The starting design is a 75-residue minibinder that lays its beta strands against helices and loops of the target, a response regulatory domain-containing protein from Burkholderiaceae.

Target sequence: MHDKTVCIIDDEMAMRQSLESLVRSMGVRVRLYASAEAFLEQGRSGPLHCIVCDIQMQRMSGIELLACLRAGRCDVPVIFVTAHPSARRLLEARRLGAMCVLEKPFDPRELVQWLMRALARC

Starting design: SRKRVYAFAFYDEKGNLIWIQVEIEDGKTTRSRITVISPEGKIHTSDKPDIDIPAIINGKKVRVIVKDGKITIIR

Here is the predicted structure of the unmutated complex.
């Protein structure tokens, strides 16, 4: 686990820091981004084994980010978190190949289980 | 919709990671969830606890109170 890196993308600072604490407690390296645009500009170089991403963000949504990554043939596992799930968003996320969509507030045990699965694929 | 979920994470004095999520809709807290992660990695979740505990946030000792779904941090 210490050789794995997870990117966390969420525009809400407290949620971003809380997710960081959870992922670091698994012995996993963390990089943080406040927006999809910041991730695309700065986060695409270096090791990356999973993305944990909010769906609704001001400019580029998490679903738009995933579409961009898959169009660029990036197969990195993506786990979505969202306060605003909908059937449409869930279907689009699955069509684009997200591992899962977790509704906030979620049970952190579910996120840990999905992260373990994502990181084992590397 | 005006629903948002906030999260806070901190360590208590025993080294447990306390992970709190608060759902706020239209200015009111509608749901909260508290998860405790022990140093050994055991995870316990509760959907409606009130808490009042000492913690360290950003290197400073604080008092974290969760009551009626509201989070108060006293520095």
């Amino acid at each position: 686990m210490h050789d794995k890196t997870v990117c966390i993308i969420d525009d809400e600072m407290a949620m971003r820091q809380s997710l960081e604490s959870l992922v670091r407690s698994m012995g996993v390296r963390v990089r943080l981004y406040a927006s999809a645009e910041a991730f695309l500009e700065q986060g695409r170089s270096g090791p990356l084994h999973c993305i944990v991403c909010d769906i609704q963000m001001q400019r580029m949504s998490g679903i738009e980010l995933l579409a961009c990554l898959r169009a660029g043939r990036c197969d990195v596992p993506v786990i979505f978190v969202t306060a605003h799930p909908s059937a449409r968003r869930l279907l689009e996320a699955r069509r684009l190949g997200a591992m899962c969509v977790l509704e906030k507030p979620f049970d952190p045990r579910e996120l840990v289980q999905w992260l373990m699965r994502a990181l084992a694929r590397c | 919709s005006r629903k948002r979920v906030y999260a806070f994470a901190f360590y208590d004095e025993k080294g447990n990671l306390i992970w709190i999520q608060v759902e706020i809709e239209d200015g009111k807290t509608t749901r909260s969830r508290i998860t405790v992660i022990s140093p050994e990695g055991k995870i316990h979740t509760s959907d409606k606890p009130d808490i009042d505990i000492p913690a360290i946030i950003n290197g400073k000792k604080v008092r974290v109170i969760v009551k009626d779904g509201k989070i108060t941090i006293i520095r």

The binder's first strand runs from the target's Ala83 and His84 to the helix bearing Met15 and Ser18. Its second and third strands cover the target's Pro105 to Pro108, and its fourth reaches target Arg109. All structures and binding outcomes here come from predicted interfaces, with no experiment behind them.

## Mutant 1: A9H

What happens when histidine replaces alanine on the binder's first strand?

Prediction: A9H is expected to enhance affinity. Ala9 meets only target Ser18, through packing and a backbone hydrogen bond. His9 also hydrogen-bonds to Ser18 and extends the packing to target Gln17 and Ser21. A larger polar side chain seems to suit this polar helix face, although binder Tyr6 and Phe8 lose some packing. This mutant becomes the working design.

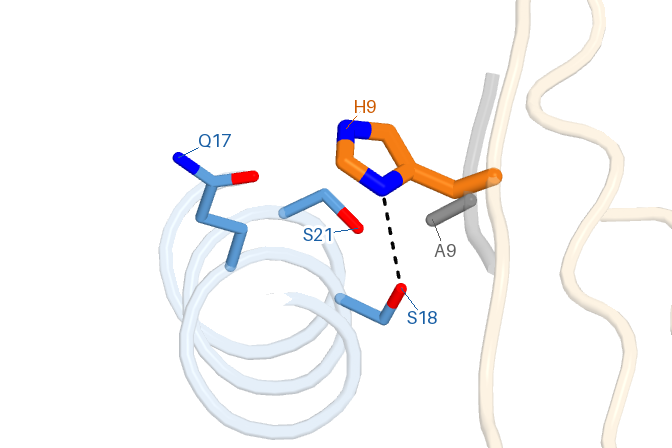
A9H beside target Gln17, Ser18 and Ser21, with the old side chain gray, the new one orange and target residues blue. Here and below, any dashes link polar atoms that lie close in one sampled model; the text counts only contacts that most of the models share.

## Mutant 2: V5F, H9L, R31W, R33F

Does the interface take to a set of bulky hydrophobic side chains?

Prediction: Computed binding goes down sharply, and no reliable complex emerges. The changes remove the binder's hydrogen-bonding His9 and put aromatic rings at three positions around target Pro105 and Phe106. Crowding is plausible, but no single change can be blamed.

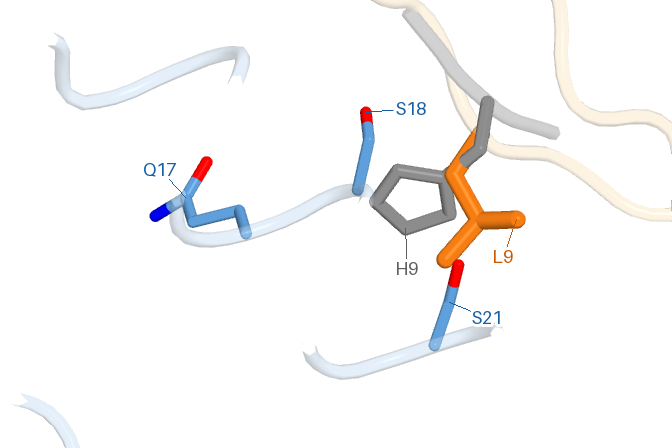
H9L laid onto the earlier design's pose, with target Gln17, Ser18 and Ser21.

## Mutant 3: K3S

Can a short serine stand in for the binder's Lys3?

Prediction: K3S brings a large predicted loss. Lys3 hydrogen-bonds with target Ala83 and His84 and forms a salt bridge with Glu103. Serine has neither the reach nor the charge for that bridge, which may be why the mutant finds no settled position.

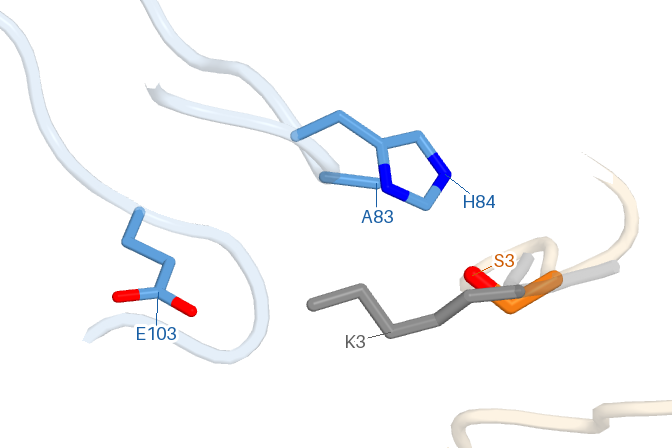
K3S with target Ala83, His84 and Glu103.

## Mutant 4: I37E

How does glutamate fare on the third strand?

Prediction: Predicted affinity is far lower with I37E. Binder Ile37 only grazes target Leu22 and Ser25, yet the mutant cannot be placed with confidence. A charge beside the hydrophobic leucine is probably costly to bury.

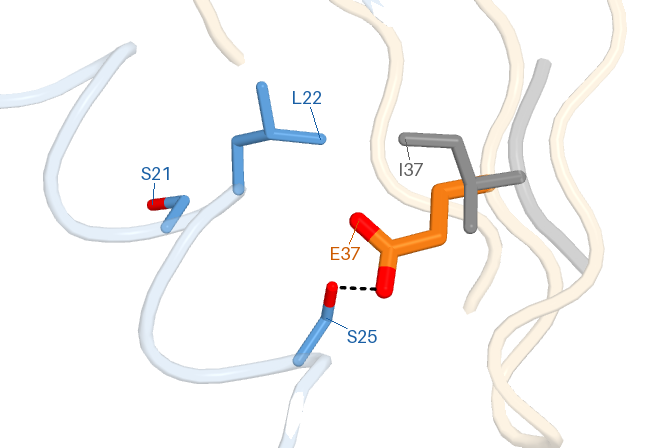
I37E with target Ser21, Leu22 and Ser25.

## Mutant 5: T35V

What if the hydroxyl of binder Thr35 becomes a methyl group?

Prediction: T35V is expected to reduce affinity. Both side chains rest against target Pro108, and binder Gln21 and Arg33 even gain packing nearby, so the contacts do not explain the result. The site may prefer a polar group.

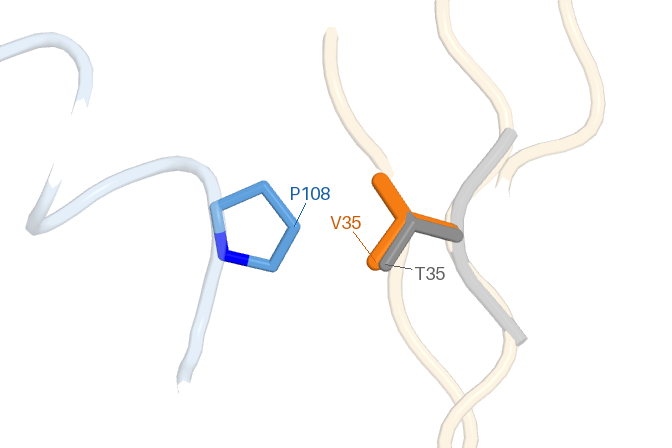
T35V with target Pro108.

## Mutant 6: Q21W

What does tryptophan do in place of binder Gln21?

Prediction: Computed binding drops steeply with Q21W. On the second strand, Gln21 lies against target Pro105 and hydrogen-bonds to the backbone of Phe106. The mutant has no dependable placement, suggesting that the large ring cannot reproduce the slim amide's fit.

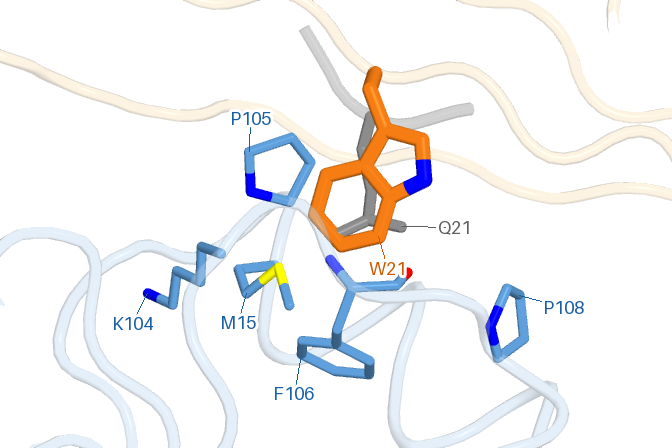
Q21W with target Met15, Lys104, Pro105, Phe106 and Pro108.

## Mutant 7: H9I, W19M, I24V, K48P

How do two changes at the interface combine with two outside it?

Prediction: Together they give a predicted loss. Binder Ile9 lacks histidine's contact with target Gln17 and its hydrogen bond to Ser18. Binder Trp19 touches target Ser18, Leu19, Leu22, Phe106 and Pro108, whereas Met19 keeps only Ser18 and Phe106 and makes no hydrogen bonds. Binder positions 24 and 48 have no lasting contact before or after. The thinner central packing is a likely contributor, though W19M is not tested alone.

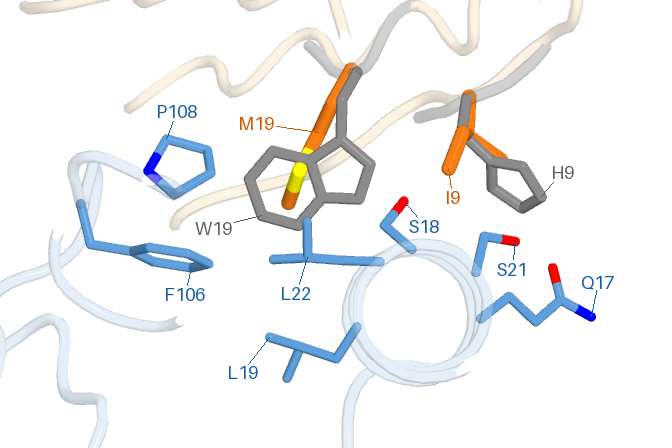
W19M and H9I with target Gln17, Ser18, Leu19, Ser21, Leu22, Phe106 and Pro108.

## Mutant 8: H9I

What does isoleucine at binder position 9 do by itself?

Prediction: H9I is expected to reduce affinity greatly, and no convincing complex forms. Isoleucine cannot replace histidine's side-chain hydrogen bond to target Ser18, which supports a preference for polarity here. The contacts do not reveal why the same change fares less badly within mutant 7.

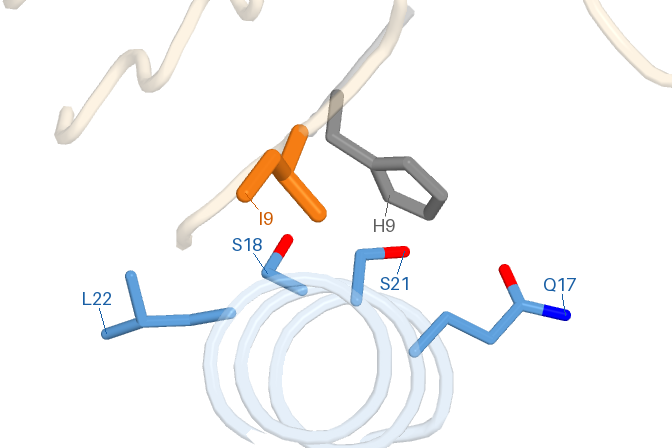
H9I with target Gln17, Ser18, Ser21 and Leu22.

## Mutant 9: R4K, H9A, R31V, H44F

What follows when alanine returns to position 9 alongside three other changes?

Prediction: Predicted affinity is much lower, and the binder's placement is uncertain. The changes remove the His9 ring from the target helix and shorten Arg31, which leans on target Pro105. Binder Arg4 and His44 have little or no contact to lose. Since the starting design docks with Ala9, that reversal is probably only part of the cause.

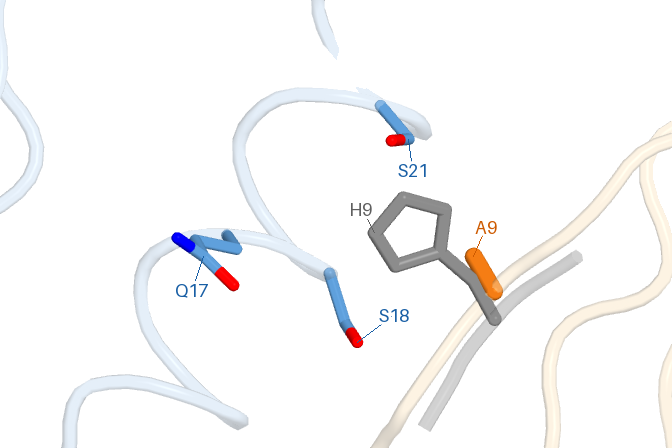
H9A with target Gln17, Ser18 and Ser21.

## Mutant 10: I43K

Does lysine suit position 43 on the fourth strand?

Prediction: I43K causes a large predicted loss, with no trustworthy bound arrangement. Binder Ile43 sits against target Arg109, so lysine would trade a nonpolar contact for a positive charge beside another. Repulsion may add to the cost of losing isoleucine's shape.

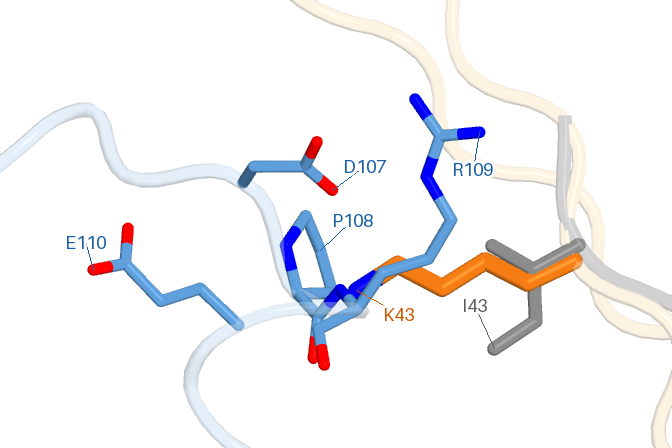
I43K laid onto the earlier design's pose, with target Asp107, Pro108, Arg109 and Glu110.

## Mutant 11: G41L

What comes of giving binder Gly41 a leucine side chain?

Prediction: Computed binding goes up with G41L. Glycine makes no consistent contact, while leucine reaches target Ser25 and Met26, apparently extending the hydrophobic interface. Binder Ile37 also settles against target Leu22, and binder Ile43 gains a backbone hydrogen bond to target Arg109. G41L joins A9H in the working design.

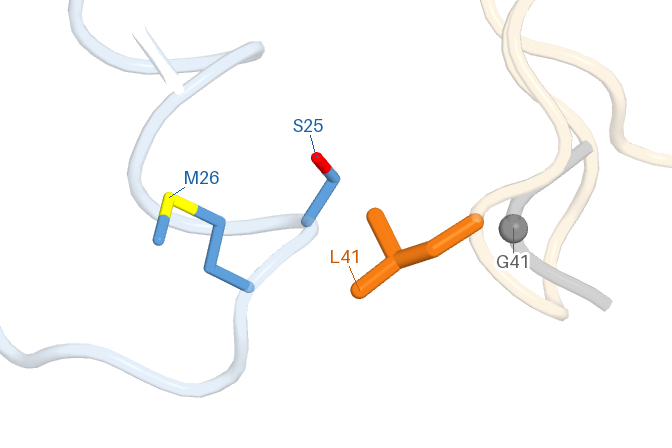
G41L with target Ser25 and Met26.

## Mutant 12: L17H

How does histidine do at position 17 on the second strand?

Prediction: L17H leaves predicted affinity far lower. Binder Leu17 lies against target Ser21, close to Leu22, and the mutant has no well-defined docking position. A rigid polar ring probably matches this partly hydrophobic spot poorly.

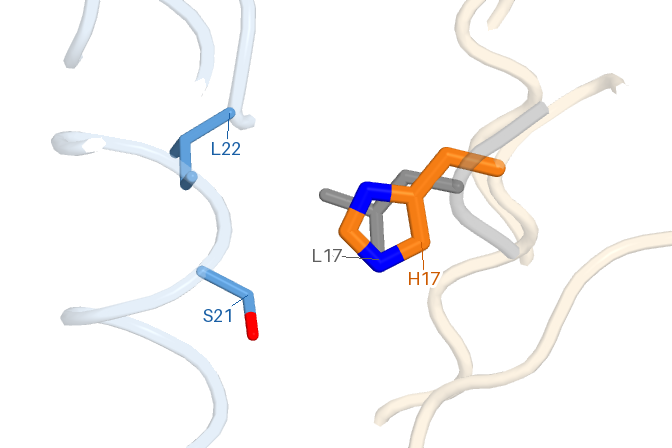
L17H with target Ser21 and Leu22.

## Mutant 13: T35S

What if binder Thr35 keeps its hydroxyl and sheds its methyl group?

Prediction: T35S yields a predicted gain. Serine still touches target Pro108, and binder Ile43 now does too, although it leaves target Val112 and binder Ile37 loses target Leu22. Taken with T35V, this suggests that a small polar residue fits best. The working design takes on T35S.

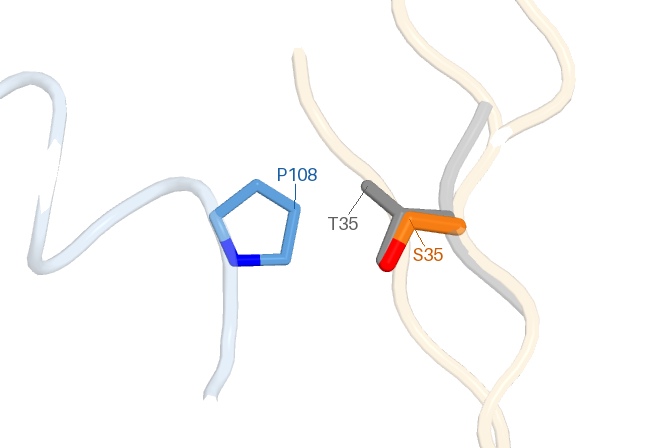
T35S with target Pro108.

## Mutant 14: F10R, Y11R, R33L, S46I

What results from two arginines on the first strand and two aliphatic residues farther along?

Prediction: The set is expected to enhance affinity. Binder Leu33 keeps arginine's packing against target Pro105 but gives up the hydrogen bond there and the contact with Phe106. Binder Arg11 only brushes target Ser21 and Ser25, and positions 10 and 46 stay off the interface. Elsewhere, binder Leu17 and Ile37 both close onto target Leu22. That packing may help, but the credit cannot be assigned to one change. All four enter the working design.

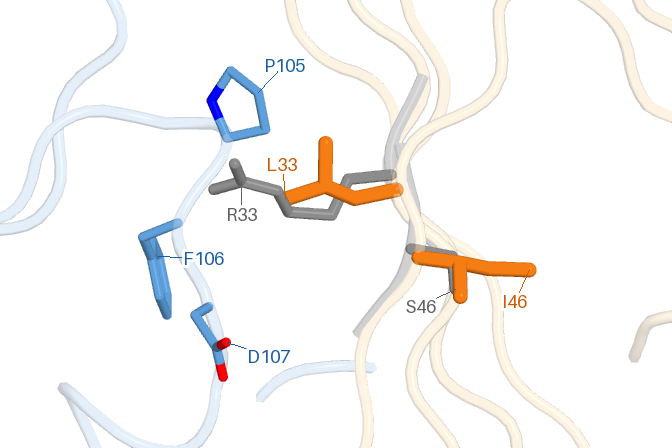
R33L and S46I with target Pro105, Phe106 and Asp107.

## Mutant 15: I43Q

Can uncharged glutamine serve at binder position 43?

Prediction: Computed binding falls a long way with I43Q. Gln43 still meets target Arg109 but lacks isoleucine's backbone hydrogen bond to it and its packing against Pro108. The distant binder Lys3 also loses its salt bridge to target Glu103. With lysine and glutamine both disfavored, the position appears to need a hydrophobic side chain.

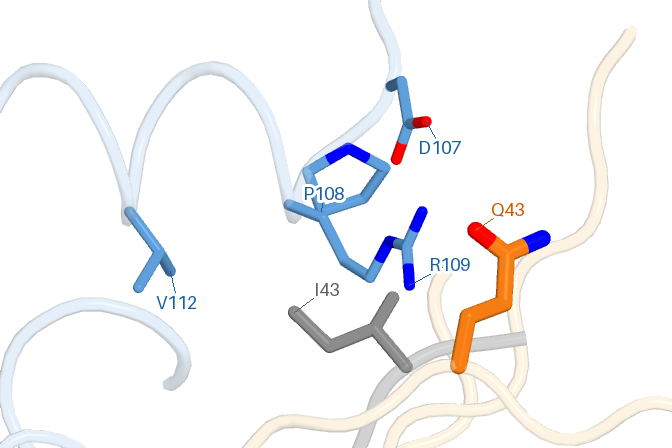
I43Q with target Asp107, Pro108, Arg109 and Val112.

## Mutant 16: I53A

What is the effect of trimming binder Ile53 on the fifth strand?

Prediction: I53A leaves predicted affinity about the same. Neither residue is in regular contact with the target, and the hydrogen bonds that shift elsewhere seem to matter little overall. The working design keeps Ile53.

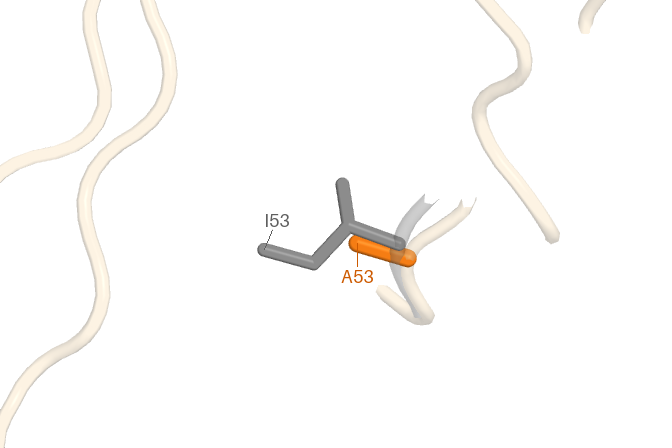
I53A, with no target residue close enough to be drawn.

## What does this target want from a binder?

The best design is mutant 14, which carries A9H, F10R, Y11R, R33L, T35S, G41L and S46I. Its interface is confidently modelled, and its predicted affinity is far higher than that of the starting design.

Final design: SRKRVYAFHRRDEKGNLIWIQVEIEDGKTTRSLISVISPELKIHTIDKPDIDIPAIINGKKVRVIVKDGKITIIR

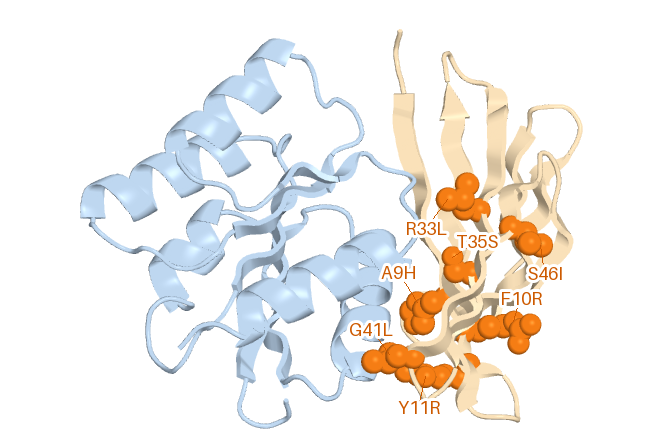
The final complex, with the target pale blue, the binder pale orange and side chains that differ from the start as orange spheres.

The predictions favor a hydrophobic center, with binder Trp19 spanning target Leu19, Leu22, Phe106 and Pro108. Aliphatic binder residues extend it: Leu17 and Ile37 against target Leu22, Leu41 against Ser25 and Met26, and Ile43 against Pro108 and Arg109.

They also favor specific polar residues on the binder: His9 to bond with target Ser18, Gln21 to reach the backbone of target Phe106, a long, positive Lys3 to pair with target Glu103, and a small Ser35 beside target Pro108.

In the binder, the predictions argue against charged or polar replacements at positions 17, 37 and 43, aliphatic ones at 9 and 35, a bulky ring at 21 and a short, neutral side chain at 3.